Q: The target is a DUF5678 domain-containing protein from Microvirga: MDVSLTSHPVYRAYVIDPNGGILIAHALICQSDDEAISKAKEYATGNAVELWDRGRKIAFIPLGGAPCVIF

The starting binder is a nanobody, numbered sequentially: QVQLVESGGGVVQPGRSLRLSCAASGFTGEILWSGWYRQAPGKQRELVASINAITGKINYADSVKGRFTISRDNSKNTMYLQMNSLKPEDTAVYYCAKLVISDYETSTRYWGQGTQVTVSS

A: Every structure and binding outcome here comes from prediction, not measurement.

Q: In the binder's CDR3, L99 rests against target I22, while Y104 hydrogen-bonds to target H8 and touches I29. Is L99→T with Y104→F positive, negative or null for affinity?

A: Negative, most likely, so the starting design remains the template. No reliable binding arrangement emerges, and neither substitution can be blamed alone.

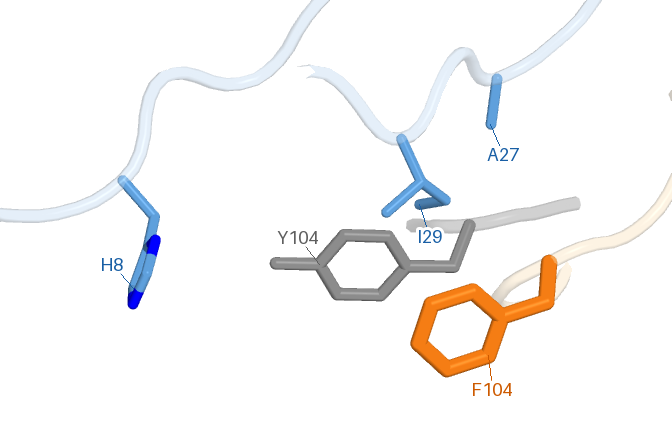
Y104→F near target H8, A27 and I29, with the old side chain gray, the new one orange and target residues blue. Throughout, dashed lines are the polar contacts of just the one model drawn; the text goes by what most predictions agree on, which may be fewer bonds.

Q: Binder E105 makes a backbone-to-backbone hydrogen bond with target A27. How does E105→Y affect the favourability of binding?

A: It is predicted to go down, and the template stays. The variant's placement is uncertain, though a bulky ring may fit poorly beside the paired backbones.

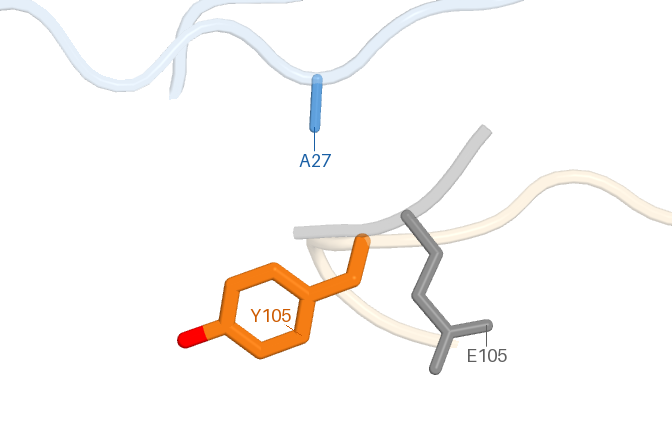
E105→Y beside target A27.

Q: What does Y104→D, replacing the ring that meets target H8 and I29, do to the strength of the complex?

A: Nothing notable in the prediction, so it is not adopted. Aspartate still touches I29, but the H8 bond goes, as does binder D103's salt bridge with target R12. Both appear dispensable.

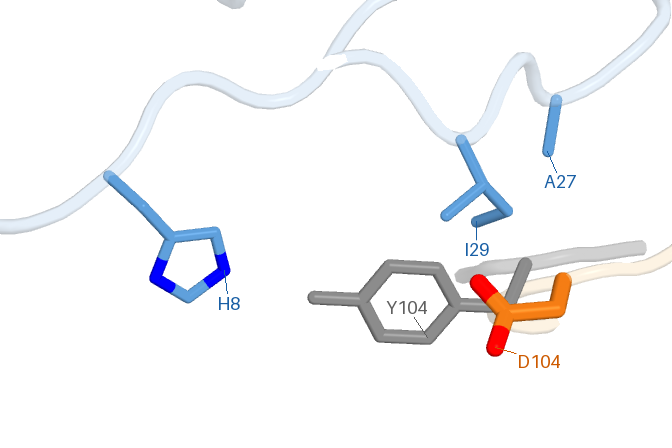
Y104→D with target H8, A27 and I29.

Q: Does L99→W with Y104→L, again at the contacts with target I22, H8 and I29, compromise binding?

A: Yes, predicted binding falls below the template's, with no dependable structure. Since position 104 tolerates aspartate, crowding by tryptophan at 99 is plausible but unproven.

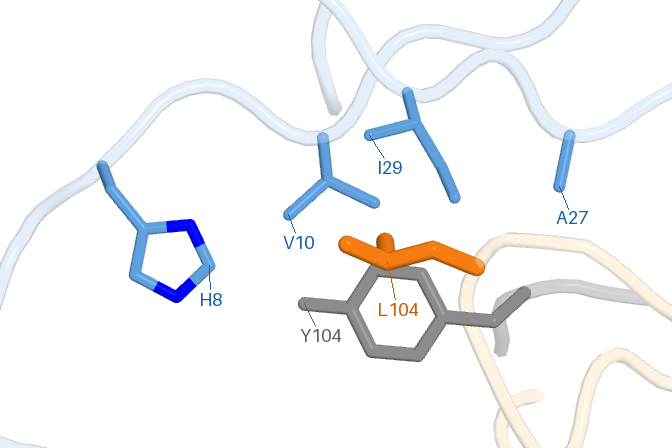
Y104→L with target H8, V10, A27 and I29.

Q: I54 in CDR2 lies against target Y14 and W52, and L99 against target I22. After I54→F and L99→P, does the nanobody bind more or less avidly?

A: Less avidly, the prediction suggests, so both are dropped. The contacts are too uncertain to read. Proline could distort the start of CDR3, or phenylalanine could crowd the target's rings.

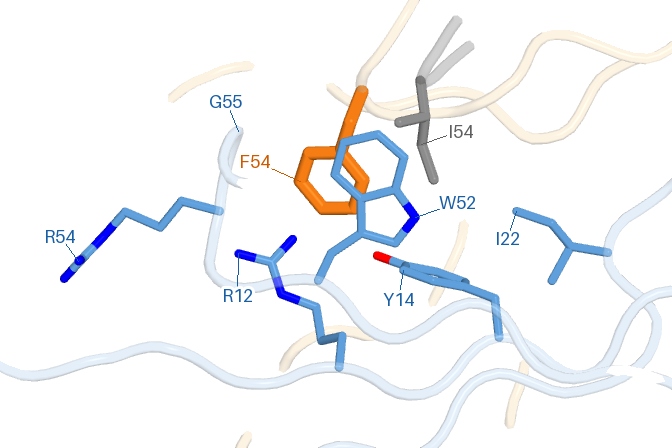
I54→F among target residues including Y14, W52 and R54.

Q: N52 in CDR2 only grazes target G20 and I22. Does N52→R improve recognition of the target?

A: Yes, predicted recognition improves, and this variant becomes the template. Arginine lies against I22 and forms a salt bridge with target E50. Its reach and charge probably outweigh two lost contacts, binder I54 with target Y14 and binder E105 with target A27.

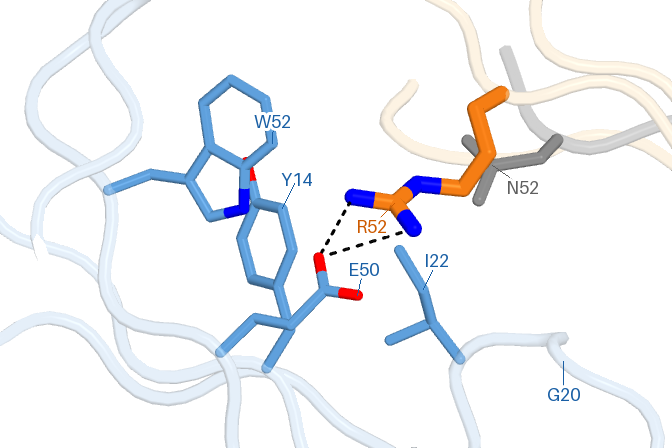
N52→R with target residues including G20, I22 and E50.

Q: W33 in CDR1 covers target G21 and I22, while I101 in CDR3 touches target R12, A25, H26 and A27. How do W33→Q and I101→M together rate for affinity?

A: Strongly positive, by prediction, and both enter the template. Glutamine keeps tryptophan's contacts and adds a hydrogen bond to the I22 backbone, while methionine keeps all of isoleucine's except A27. Binder R52 and N59 now bond to the backbone of target G20, and binder I54 meets target R54, although binder L32 loses its packing against target Y14. The pair may seat the nanobody better on this target loop, whose glycines leave the backbone accessible.

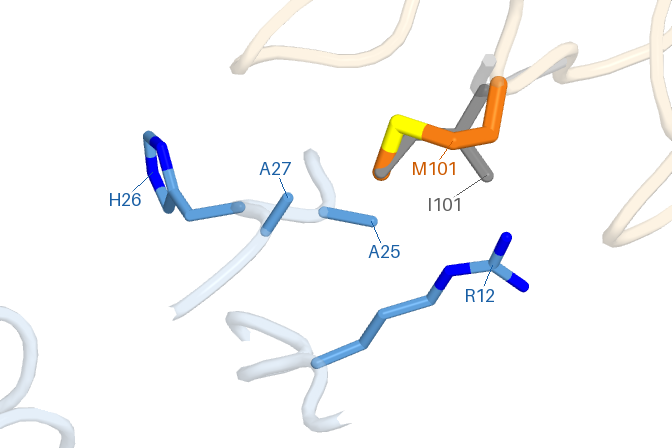
I101→M with target R12, A25, H26 and A27.

Q: Binder R52 and N59 both bond to target G20, and R52 also engages target I22 and E50. How is the favourability of binding affected by R52→K with N59→Q?

A: It is computed to drop sharply, so the template stands. Lysine retains the G20 and I22 contacts but not the salt bridge. Glutamine touches G20 without bonding, and binder I54 leaves target R54. The missing polar links probably matter.

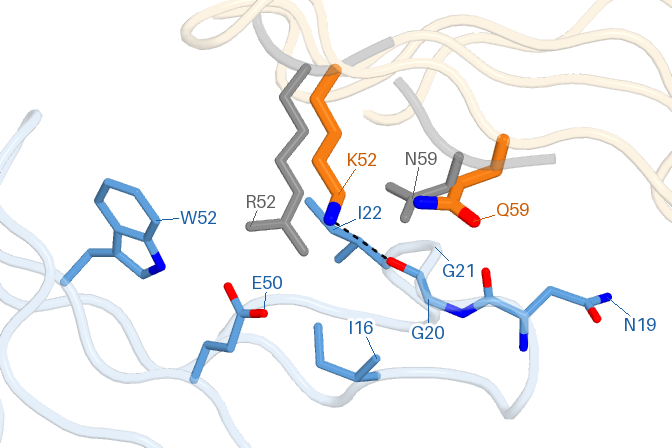
R52→K and N59→Q near target G20, I22 and E50.

Q: Binder Q33 sits against target G21 and I22 and bonds to the I22 backbone. What does Q33→K do to the complex?

A: It is expected to weaken it greatly, so glutamine stays. Lysine keeps the bond but loses the packing. Binder N59 shifts from target G20 to N19, and binder I54 loses target R54, though binder L32 regains target Y14. Apparently the loop needs a close fit as well as a hydrogen bond.

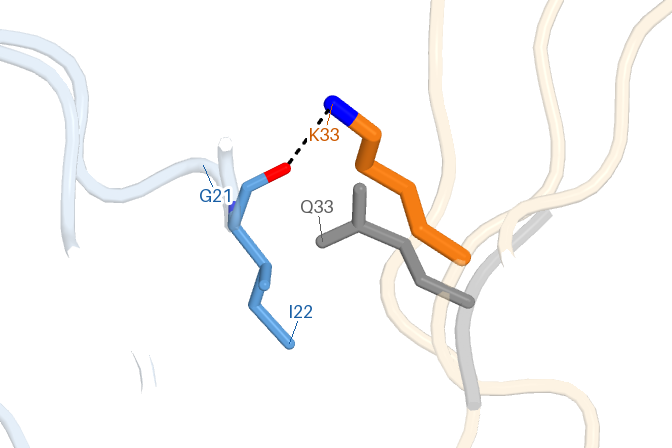
Q33→K beside target G21 and I22.

Q: L32 in CDR1 skims target R12, Y14 and A25, while R52 holds target G20, I22 and E50. Does L32→F with R52→T compromise binding?

A: Yes, severely in the prediction, and neither is kept. No trustworthy structure results. Threonine is short and cannot form the salt bridge, but phenylalanine may contribute too.

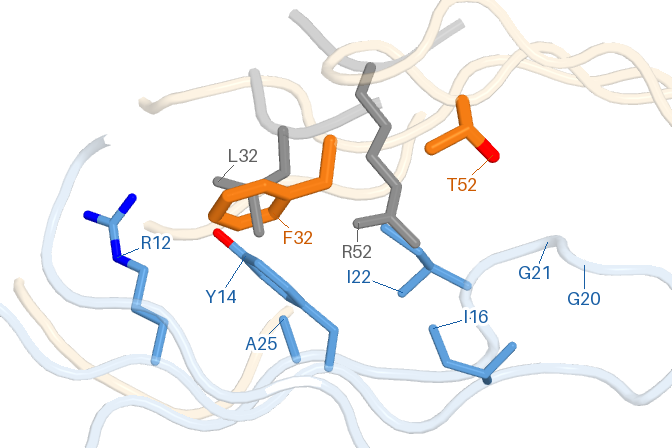
R52→T and L32→F near target R12, Y14, G20 and I22.

Q: Binder L99 leans on target I22. After L99→I, is binding more or less avid?

A: Apparently neither; modelled binding is about the same, and leucine stays. Isoleucine only brushes target I22 and L23, suggesting that a similarly sized hydrophobic residue suffices without tight packing.

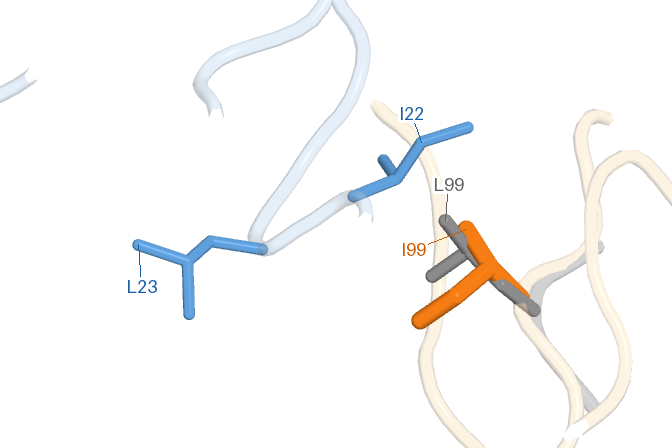
L99→I beside target I22 and L23.

Q: In the current template, E105 pairs with the backbone of target A27, and T106 touches target I24. Does E105→G with T106→M improve recognition?

A: Yes, computed recognition improves, and both join the template. Glycine preserves the backbone bond, and methionine spans target I24 and H26. Binder M101 gives up H26, while framework L47 meets target N19. The longer nonpolar side chain may cover the strand better, with glycine letting the loop adjust, but their effects are not separated.

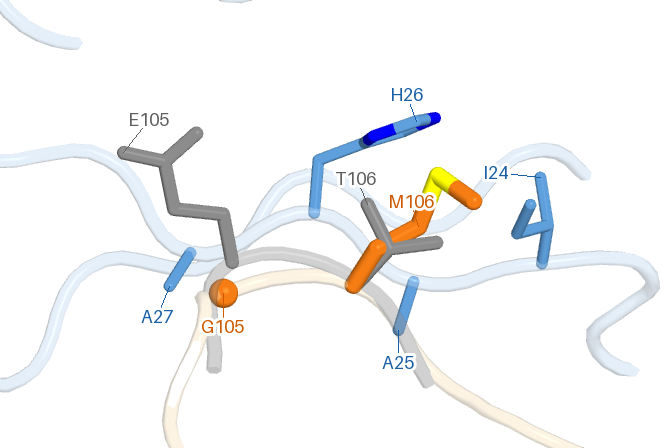
T106→M and E105→G along target I24, A25, H26 and A27.

Q: Binder L32 hardly reaches the target, whereas N59 touches and bonds to target G20. Is L32→M with N59→S positive, negative or null for affinity?

A: Null, most likely, so the template is unchanged. Methionine contacts target R12 and Y14, serine keeps both G20 interactions, and binder A61 meets target N19. Binder R52 loses its G20 bond, perhaps offsetting the gains.

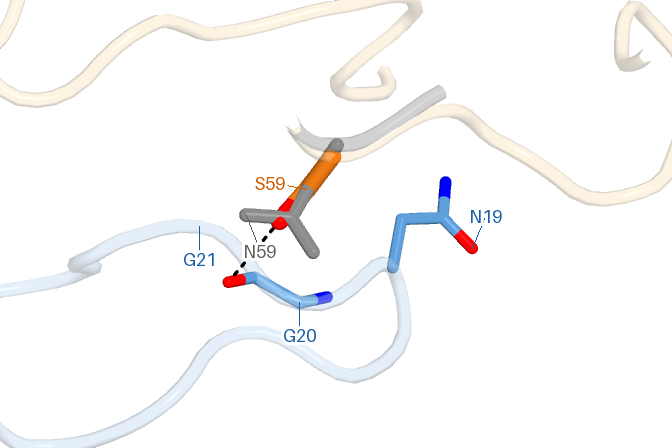
N59→S beside target N19, G20 and G21.

Q: What happens to the favourability of binding when L32→M, at that marginal contact, accompanies R52→K, at the bridge to target E50?

A: It falls steeply in the prediction, and the variant is set aside. Methionine again contacts target R12 and Y14, and lysine again misses E50. Binder L47 and I54 lose their packing, and binder N59 its G20 bond. Both lysine variants suggest that positive charge is insufficient without arginine's reach and shape.

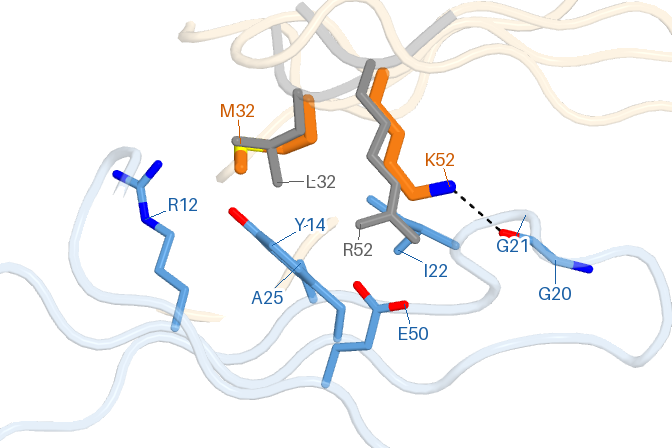
R52→K and L32→M near target R12, Y14, I22 and E50.

Q: S107 in CDR3 nestles against target A25 and hydrogen-bonds to its backbone. What does S107→L do to the strength of the complex?

A: It greatly weakens the modelled complex, so serine stays. Leucine touches target I24 and A25, but the hydrogen bonds vanish. Binder M101, G105 and M106 also lose contacts with target A25, A27 and I24, respectively. The extra bulk probably pries the paired backbones apart.

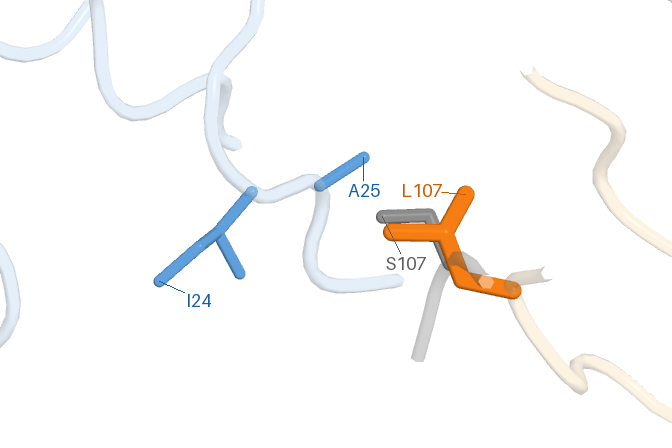
S107→L beside target I24 and A25.

Q: Binder L32 lightly brushes target R12, Y14 and A25, and T55 in CDR2 rests on target W52. Does L32→Y with T55→V compromise binding?

A: Yes, predicted binding is far poorer than the template's. Tyrosine bonds to R12 and lies against R12 and A25, while valine keeps W52. Binder M101 gains target A27, and binder L47 loses its packing against target N19. These contacts do not explain so large a decline.

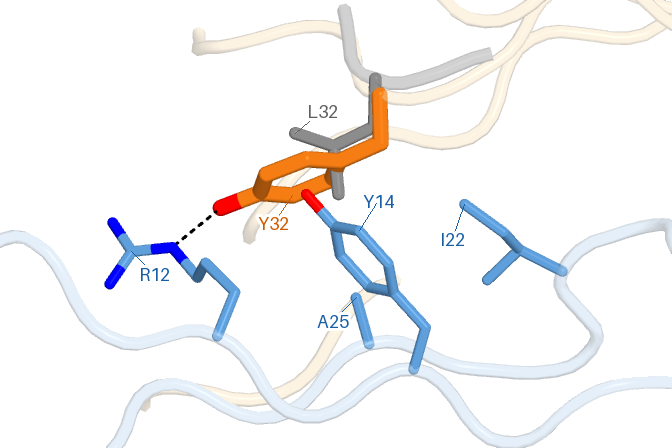
L32→Y with target R12, Y14, I22 and A25.

Q: Binder Q33 and R52 together grip the target loop from G20 to I22, with R52 also bridging to target E50. After Q33→N and R52→Y, does the nanobody bind more or less avidly?

A: Much less avidly, according to the prediction, and neither is retained. Asparagine touches I22 but loses G21 and the backbone bond. Tyrosine contacts target Y14, I22 and W52 and hydrogen-bonds to E50, without the salt bridge or G20 bond. Binder L47 loses target N19, and binder R109 its bond to target L23. Aromatic packing seemingly cannot replace that polar network.

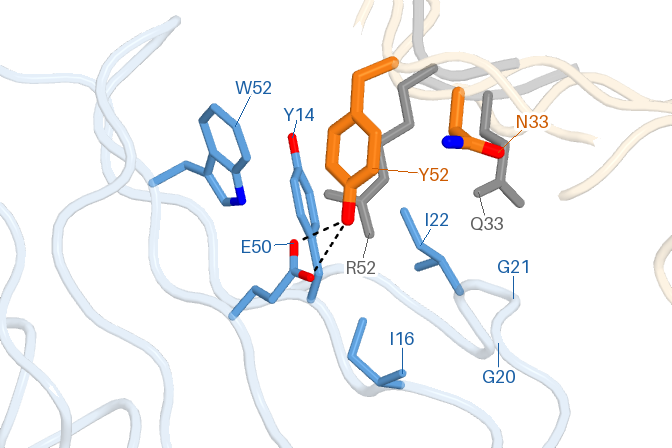
R52→Y and Q33→N near target Y14, I22, E50 and W52.

Q: Which design ranks best overall?

A: The template carrying W33→Q, N52→R, I101→M, E105→G and T106→M. It is predicted to bind far better than the start, with a confidently modelled interface.

Its sequence is: QVQLVESGGGVVQPGRSLRLSCAASGFTGEILQSGWYRQAPGKQRELVASIRAITGKINYADSVKGRFTISRDNSKNTMYLQMNSLKPEDTAVYYCAKLVMSDYGMSTRYWGQGTQVTVSS

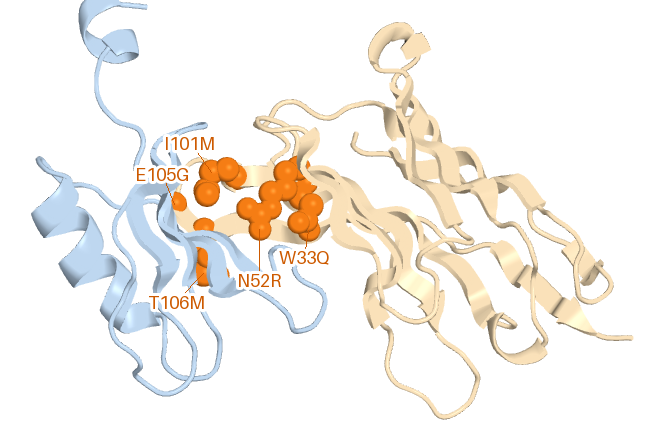
The final complex, with the target pale blue, the binder pale orange and side chains that differ from the start as orange spheres.

Q: What does this target want from a binder?

A: The predictions favor gripping two neighbouring surfaces. At the target's N19–I22 loop, they favor binder Q33 for close packing and a backbone bond, R52 for its additional reach to target E50, and a small hydrogen-bonding residue at 59. Along the target's L23–A27 strand, they favor backbone pairing through binder G105 and a small S107, supported by R109 and flexible nonpolar methionines at 101 and 106. Binder E30 pairs with target R12, binder position 99 accepts leucine or isoleucine, and 104 need not be aromatic.

They disfavor lysine at binder position 33, tyrosine at 105 and leucine at 107. Replacing R52 also looks costly, though it is only seen alongside other substitutions. Added packing looks a poor trade wherever it sacrifices the E50 salt bridge or pulls CDR3 off the target strand.